The target is an Mth938-like domain-containing protein from Hyphomicrobiales.

Target sequence: MSHRGSILATPSGVRKWPVTSFAEVTEDSLRPVIDEAGTIDFLLVGTGPDIAFFPPALREALKAAGITVEAMATGAAARTYNVLVAEERRVAAALIAVD

Starting binder sequence: DEGRRRLKLLIRGMEYFLANPNDKKLAIADLKRILRQAKEAGVSEEVIRVFEELIRDFIEVYKSKDVEEYKRKLRKLIEKGKRLYEKEFKRPFR

Structure prediction before any mutation:
């Protein structure tokens, strides 16, 4: 039973993200974000308990879709996401689970 | 310690560009972004100077004539970065 896990939040909804560590993140794992690119300005990436290196090629791929990436520790990403949603900003979040 | 974590991130970035030489055209901008974010986070000037030294050294590695020279020089720079990390923070690089 998965009690908690990584999540992907886009304008169309919140869903489980089948990524357990930041090392597993790929363009394919972010496909739901890319599929909604016309409605997203910013993707907040929670990289786990500490900030991790976001692959530059993946950053450029998201930029080409019109999506600016901001990577940070998951707790900070979740809090920033909630603020930006409350401000009605066009934001998505990809949050690696933390215990 | 914010400075320690961000310097580790810079060194991990260099390791990425060693493993992914086809991406090297993105490297200087990305490493400079890490430095800018470290400054915005209030990392000490002592640690910032280590960032700046490593980025300056990376720019020279970037000028390598071919991929084998690039990799050889970048491996050495990564080892230098790890030694500077361990000296600065009195901790092994992990």
């Amino acid at each position: 039973m998965s009690h908690r896990g990584s999540i992907l939040a886009t304008p169309s909804g919140v869903r489980k993200w089948p990524v357990t560590s930041f090392a597993e993140v790929t363009e394919d794992s972010l496909r739901p974000v890319i599929d909604e690119a016309g409605t997203i300005d910013f993707l907040l990436v929670g990289t786990g308990p500490d900030i991790a290196f976001f692959p530059p090629a993946l950053r450029e791929a998201l930029k080409a879709a019109g999506i600016t990436v901001e990577a940070m520790a998951t707790g900070a990403a979740a809090r920033t996401y909630n603020v930006l949603v409350a401000e009605e900003r066009r934001v998505a979040a990809a949050l690696i689970a933390v215990d | 310690d914010e400075g320690r974590r961000r310097l580790k991130l810079l060194i991990r970035g260099m390791e990425y560009f060693l493993a992914n030489p086809n991406d090297k055209k993105l490297a200087i901008a990305d490493l400079k972004r890490i430095l800018r974010q470290a400054k915005e986070a209030g990392v000490s000037e002592e640690v910032i100077r280590v960032f700046e030294e490593l980025i300056r050294d990376f720019i020279e590695v970037y000028k390598s004539k071919d991929v084998e020279e690039y990799k050889r020089k970048l491996r050495k720079l990564i080892e230098k970065g790890k030694r500077l990390y361990e000296k600065e923070f009195k901790r092994p690089f992990r």

All structures here are computed, and every effect on binding reflects a prediction model's judgment of the interface rather than a measurement.

## Step 1: Mutations at 13, 16, 26 and 33

The binder receives G13W, Y16V, L26H and R33F. In its first helix, G13 grazes the target's F53, while Y16 lies against F53, P55 and P56. L26, in a loop, touches the target's P56 and A57, and R33, in the second helix, rests against the target's R59.

Computed binding goes down sharply, and the model cannot place the variant with confidence. Tryptophan may not fit where glycine sat, and valine may be too short to replace the tyrosine, but the effects cannot be separated. The starting design remains the incumbent, the best design so far.

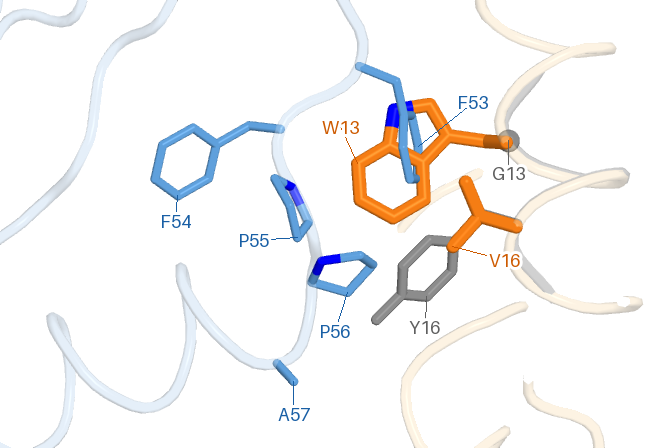
Y16V and G13W, with the variant laid onto the earlier design's pose near target F53, F54, P55, P56 and A57; old side chains are gray, new ones orange and target residues blue. Only one of the repeated predictions is pictured each time, with dashes for its possible hydrogen bonds; the discussion ignores those that don't recur across predictions.

## Step 2: Mutations at 23, 29, 30 and 58

Next come D23K, A29P, D30F and F58Y. The binder's D23 brushes the target's A57, and D30 sits against F53 and P56. Binder residues A29 and F58 have no lasting contact with the target.

Predicted affinity is lower, with no reliable pose, and the incumbent stays. Proline lacks the backbone NH that helices use for hydrogen bonding, so A29P could disturb the second helix. A phenylalanine at 30 might also crowd the interface.

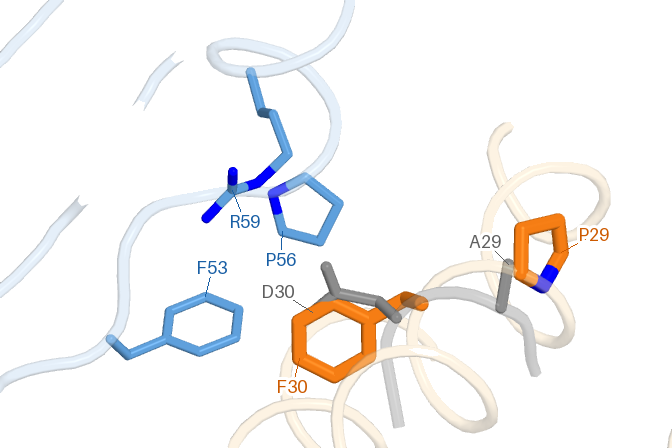
D30F and A29P, shown with target F53, P56 and R59.

## Step 3: Tyrosine at 26

L26Y replaces the binder's loop leucine, which touches the target's P56 and A57, with a longer, aromatic residue.

The modelled interaction gets stronger, and this variant becomes the incumbent. Y26 keeps both contacts and also reaches the target's E60. The likely advantage is coverage: the ring offers a broad face to proline and alanine, while its polar tip is compatible with a neighboring glutamate.

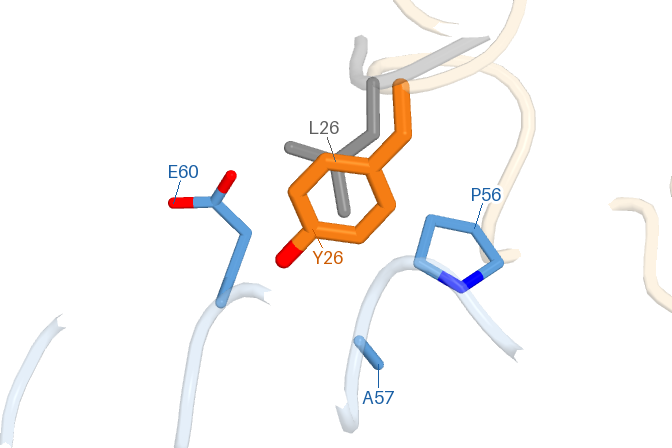
L26Y beside target P56, A57 and E60.

## Step 4: Glutamine at 26

Y26Q puts a flexible amide in place of the binder ring that spans the target's P56, A57 and E60.

Predicted affinity is much lower, and the binder has no dependable placement. Glutamine can hydrogen bond too, so polarity alone seems insufficient here, and the tyrosine's broad, rigid surface probably matters. Y26 is kept.

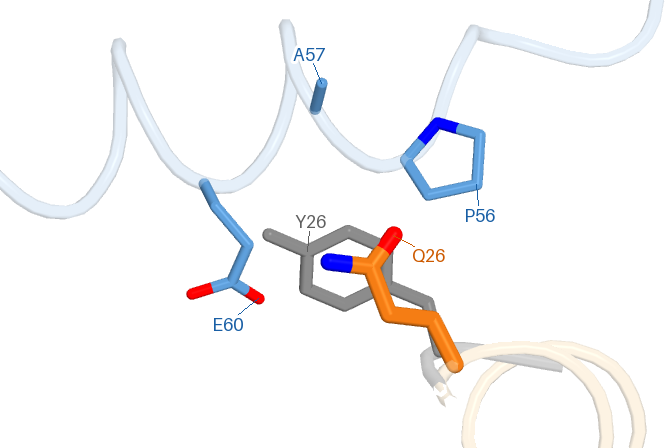
Y26Q with target P56, A57 and E60.

## Step 5: Serine at 30

D30S shortens and neutralizes a residue in the binder's second helix. In the incumbent, this aspartate lies against the target's F53.

Computed binding goes up, so S30 is carried forward. The serine touches the same phenylalanine, and the contacts alone do not explain the gain. One plausible reason is that shielding a carboxylate from water beside a nonpolar ring is costly, whereas a small neutral residue is easier to accommodate.

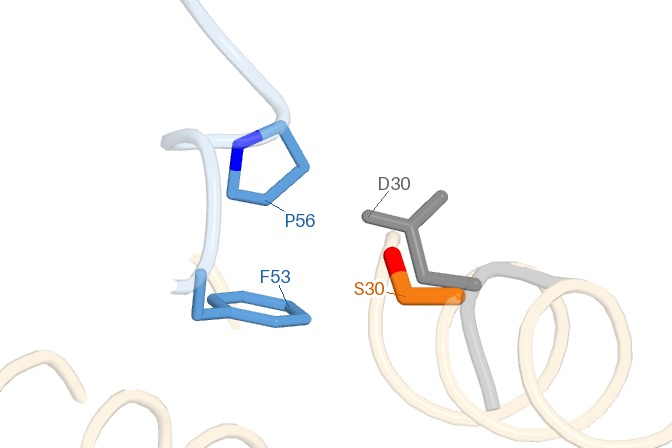
D30S next to target F53 and P56.

## Step 6: Mutations at 11, 17, 34 and 36

This step combines I11V, F17L, I34V and R36K. The binder's F17 contacts the target's F53 and P56, and I34 contacts F53. Neither I11 nor R36 steadily touches the target.

The result is a stronger modelled interaction, and all four mutations enter the incumbent. L17 only skims P56, V34 stays on F53, and V11 and K36 remain out of contact. The binder's loop also changes its hold: D23 now rests against the target's P56 and A57 and hydrogen bonds to the A57 backbone, while Y26 gives up those two residues and keeps E60. Smaller side chains may let the binder settle differently, though no single mutation can be credited.

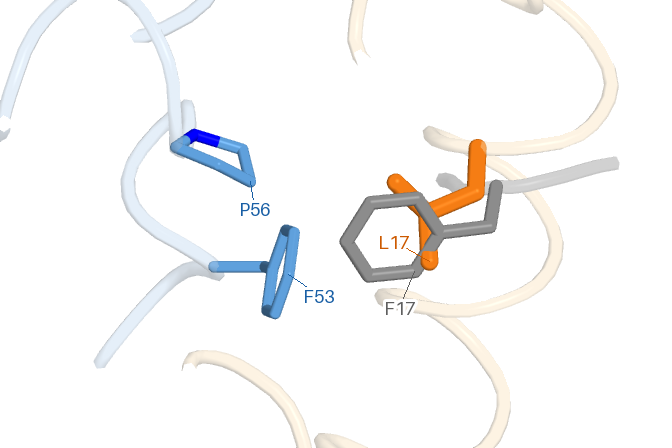
F17L with target F53 and P56.

## Step 7: Mutations at 13, 16, 26 and 33

The mutations are G13R, Y16L, Y26F and R33E. Beforehand, the binder's G13 lies at the edge of the target's F53, Y16 covers F53, P55 and P56, Y26 meets E60, and R33 sits by R59.

Computed binding falls steeply, and no trustworthy pose emerges. Glutamate at 33 could in principle pair with the target's R59, but any benefit may be swamped by losing both tyrosines and putting a long, charged residue at 13. The incumbent is unchanged.

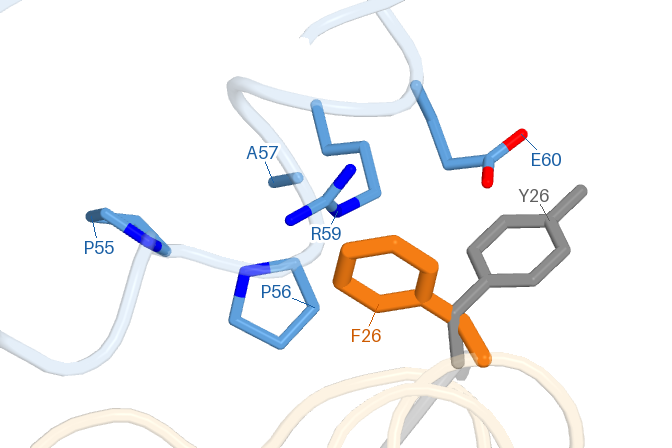
Y26F, with the variant laid onto the earlier design's pose near target P55, P56, A57, R59 and E60.

## Step 8: Mutations at 14, 33, 51 and 67

Here the binder takes M14L, R33L, F51M and V67E. Of the old residues, only R33 has a steady target contact, leaning on R59 with the two positive charges close together.

Predicted affinity is higher, making this the new incumbent. L33 still touches R59, and the other three positions stay clear of the target. Leucine can lie along the arginine's hydrocarbon stem without repelling its charged end. That is the most direct explanation, although the accompanying mutations could contribute through the binder's fold.

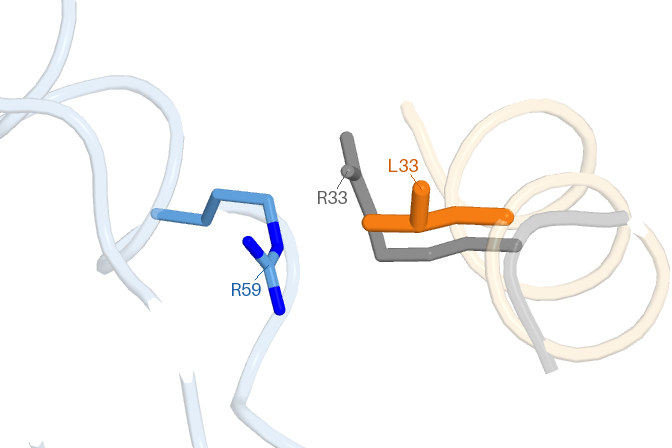
R33L beside target R59.

## Step 9: Mutations at 8, 13, 17 and 37

K8R, G13H, L17M and Q37E all alter binder residues with only glancing contacts. K8 is near the target's D50, G13 near F53, L17 near P56 and Q37 near E70.

The modelled interaction gets much weaker, leaving the pose uncertain, and the set is dropped. E37 might repel the target's E70. This is also another large predicted loss involving a bigger residue at 13, which suggests little room beside F53, though that position is never changed alone.

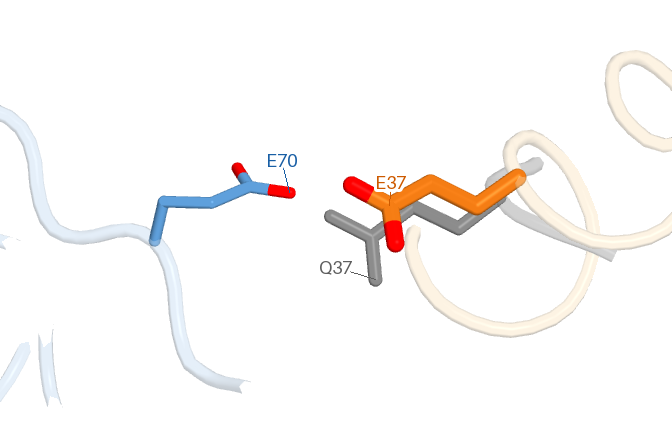
Q37E, with the variant laid onto the earlier design's pose near target E70.

## Step 10: Mutations at 6, 12, 26 and 33

This variant carries R6E, R12E, Y26F and L33V. The binder's R6 and R12 lightly touch the target's I51 and F53, respectively. Y26 contacts E60, and L33 contacts R59.

Computed binding drops a long way, so the incumbent holds. The binder shifts on the target: E6 loses steady contact, E12 grazes I51, F26 touches P56 and E60, and V33 remains on R59. Two charge reversals make the first helix more negative, which may be unfavorable near the target's D50. Losing the tyrosine hydroxyl or shortening residue 33 could also matter.

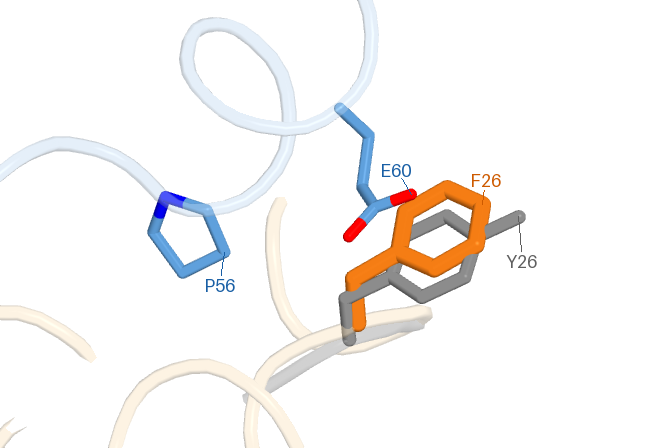
Y26F with target P56 and E60.

## Step 11: Mutations at 16, 23, 31 and 33

Y16F, D23E, L31I and L33D arrive together. The binder's Y16 covers the target's F53, P55 and P56, while D23 touches P56 and A57 and bonds to the A57 backbone. L31 rests on F53, and L33 on R59.

Predicted affinity is far lower, and none of these mutations is kept. Yet F16 and I31 retain their predecessors' contacts, E23 keeps P56 and the hydrogen bond while losing its packing against A57, and D33 forms a salt bridge with R59. The contacts hardly explain a loss this large, and a new salt bridge clearly does not guarantee a better prediction.

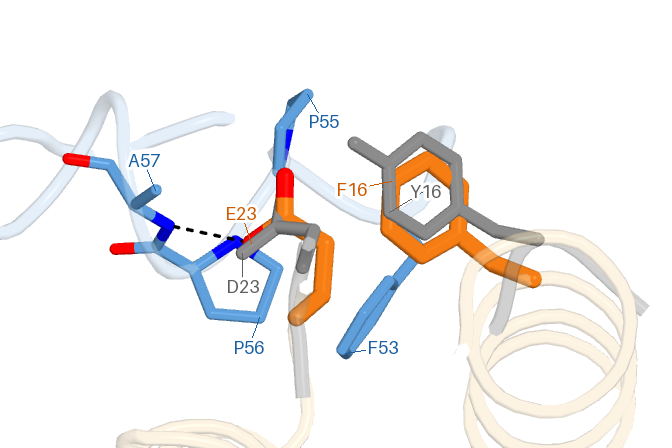
Y16F and D23E with target F53, P55, P56 and A57.

## Step 12: Mutations at 6, 9, 12 and 30

The next set is R6Q, L9R, R12E and S30Q. The binder's L9 nestles against the target's I51, A52 and F53, and S30 now touches both F53 and P56. R6 and R12 make only marginal contact with I51 and F53.

There is a large fall in computed binding, and the model finds no convincing placement. L9R is a natural suspect because it drives a charge into a hydrophobic patch, and glutamine may be too big for position 30. The incumbent stands.

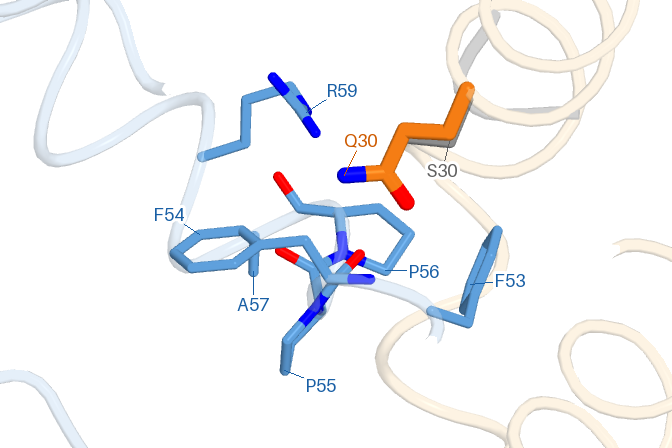
S30Q, with the variant laid onto the earlier design's pose near target F53, F54, P55, P56, A57 and R59.

## Step 13: Mutations at 26, 31, 33 and 34

This step makes Y26L, L31A, L33I and V34E. The binder's Y26 touches the target's E60, L33 touches R59, and L31 and V34 both press against F53.

The modelled interaction weakens greatly, no pose is well supported, and the variant is set aside. Alanine removes nonpolar surface next to F53 while glutamate adds a charge there, a combination likely to suit the ring poorly. Y26L also reverses the mutation that helped in step 3.

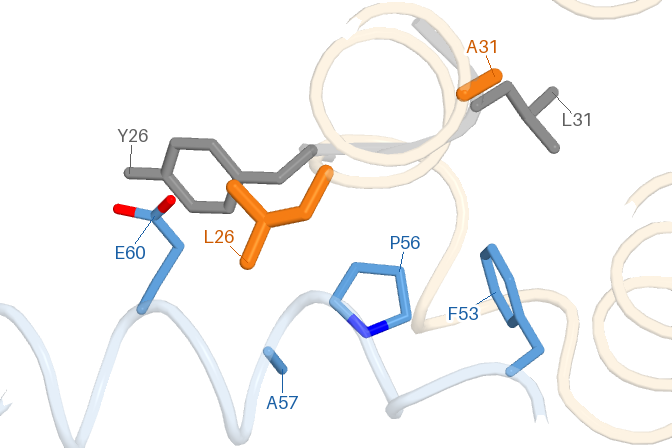
Y26L and L31A, with the variant laid onto the earlier design's pose near target F53, P56, A57 and E60.

## Step 14: Histidine at 16

Y16H is made alone, giving the binder a smaller polar ring where tyrosine lies across the target's F53, P55 and P56.

Computed binding goes down, and Y16 stays. H16 holds on to F53 and P55 but loses P56. Proline rings stack well against aromatic faces, and histidine probably covers too little of this pair.

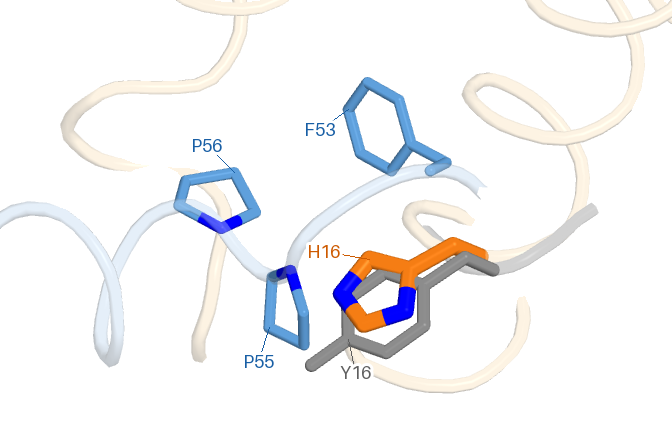
Y16H with target F53, P55 and P56.

## Step 15: Phenylalanine at 16

Y16F removes just the hydroxyl from the binder ring that contacts the target's F53, P55 and P56.

Predicted affinity is much lower, so the tyrosine is retained. F16 touches the same target residues, leaving the loss unexplained by contacts. The hydroxyl may help position the ring or suit a partly exposed site, which would fit the milder loss with polar histidine. This mutation could also account for much of the drop in step 11.

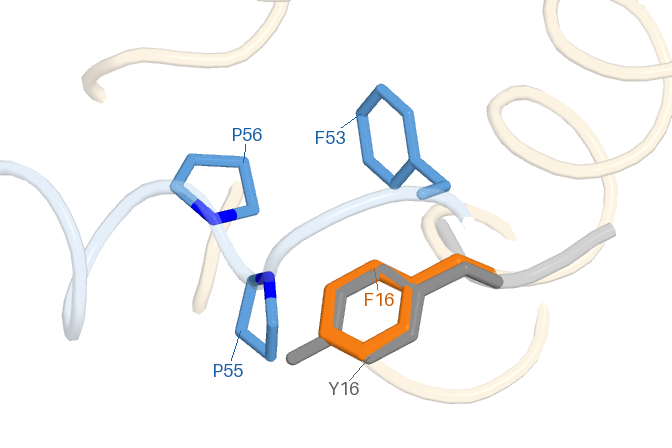
Y16F with target F53, P55 and P56.

## Step 16: Tryptophan at 16

Y16W places a larger, fused ring system where the binder's tyrosine meets the target's F53, P55 and P56.

The modelled interaction gets far weaker, and the incumbent remains. Despite its size, W16 contacts F53 and P55 but misses P56. The site appears to favor tyrosine's particular shape and polar tip over aromatic bulk.

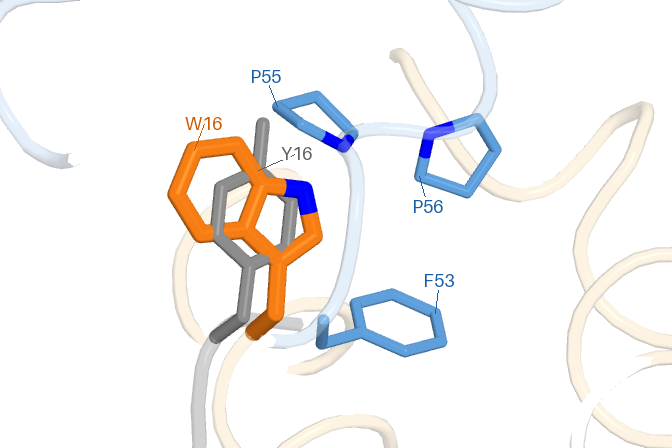
Y16W with target F53, P55 and P56.

## What this target wants

The best design overall is the one from step 8, carrying I11V, M14L, F17L, L26Y, D30S, R33L, I34V, R36K, F51M and V67E. Its predicted affinity is far higher than that of the starting design, and its interface is modelled with confidence.

Final binder sequence: DEGRRRLKLLVRGLEYLLANPNDKKYAIASLKLVLKQAKEAGVSEEVIRVMEELIRDFIEVYKSKDEEEYKRKLRKLIEKGKRLYEKEFKRPFR

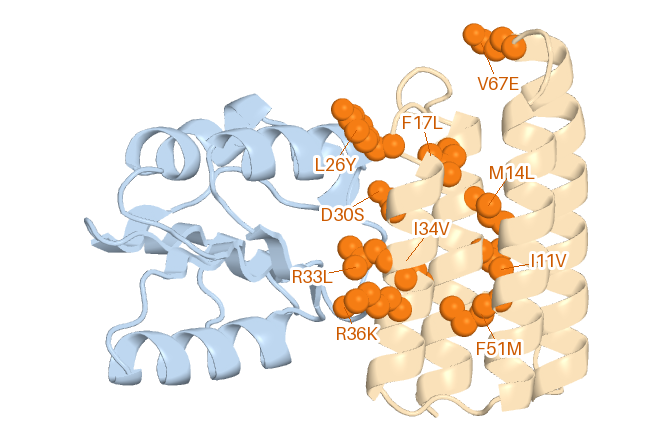
The final complex, with the target pale blue, the binder pale orange and side chains that differ from the start shown as orange spheres.

The predictions favor a binder that surrounds the target's F53 and the nearby prolines with uncharged side chains. Binder L9 covers I51, A52 and F53, with L31 and V34 adding nonpolar contact to F53 and a small, neutral S30 beside F53 and P56. Position 16 has the clearest preference: tyrosine across F53, P55 and P56 does better in the models than histidine, phenylalanine or tryptophan.

Along the target's adjoining helix, the favored arrangement has binder D23 hydrogen bonding to the A57 backbone, Y26 reaching E60, and a nonpolar L33 against R59. Of these, only the tyrosine is supported by single mutations.

The predictions argue against replacing either tyrosine or keeping aspartate at 30. More tentatively, because the evidence comes from combined mutations, they disfavor charges at binder positions 9 and 34, bulk at 13 and 30, proline at 29, a positive charge facing the target's R59, and extra negative charge on the binder's first helix.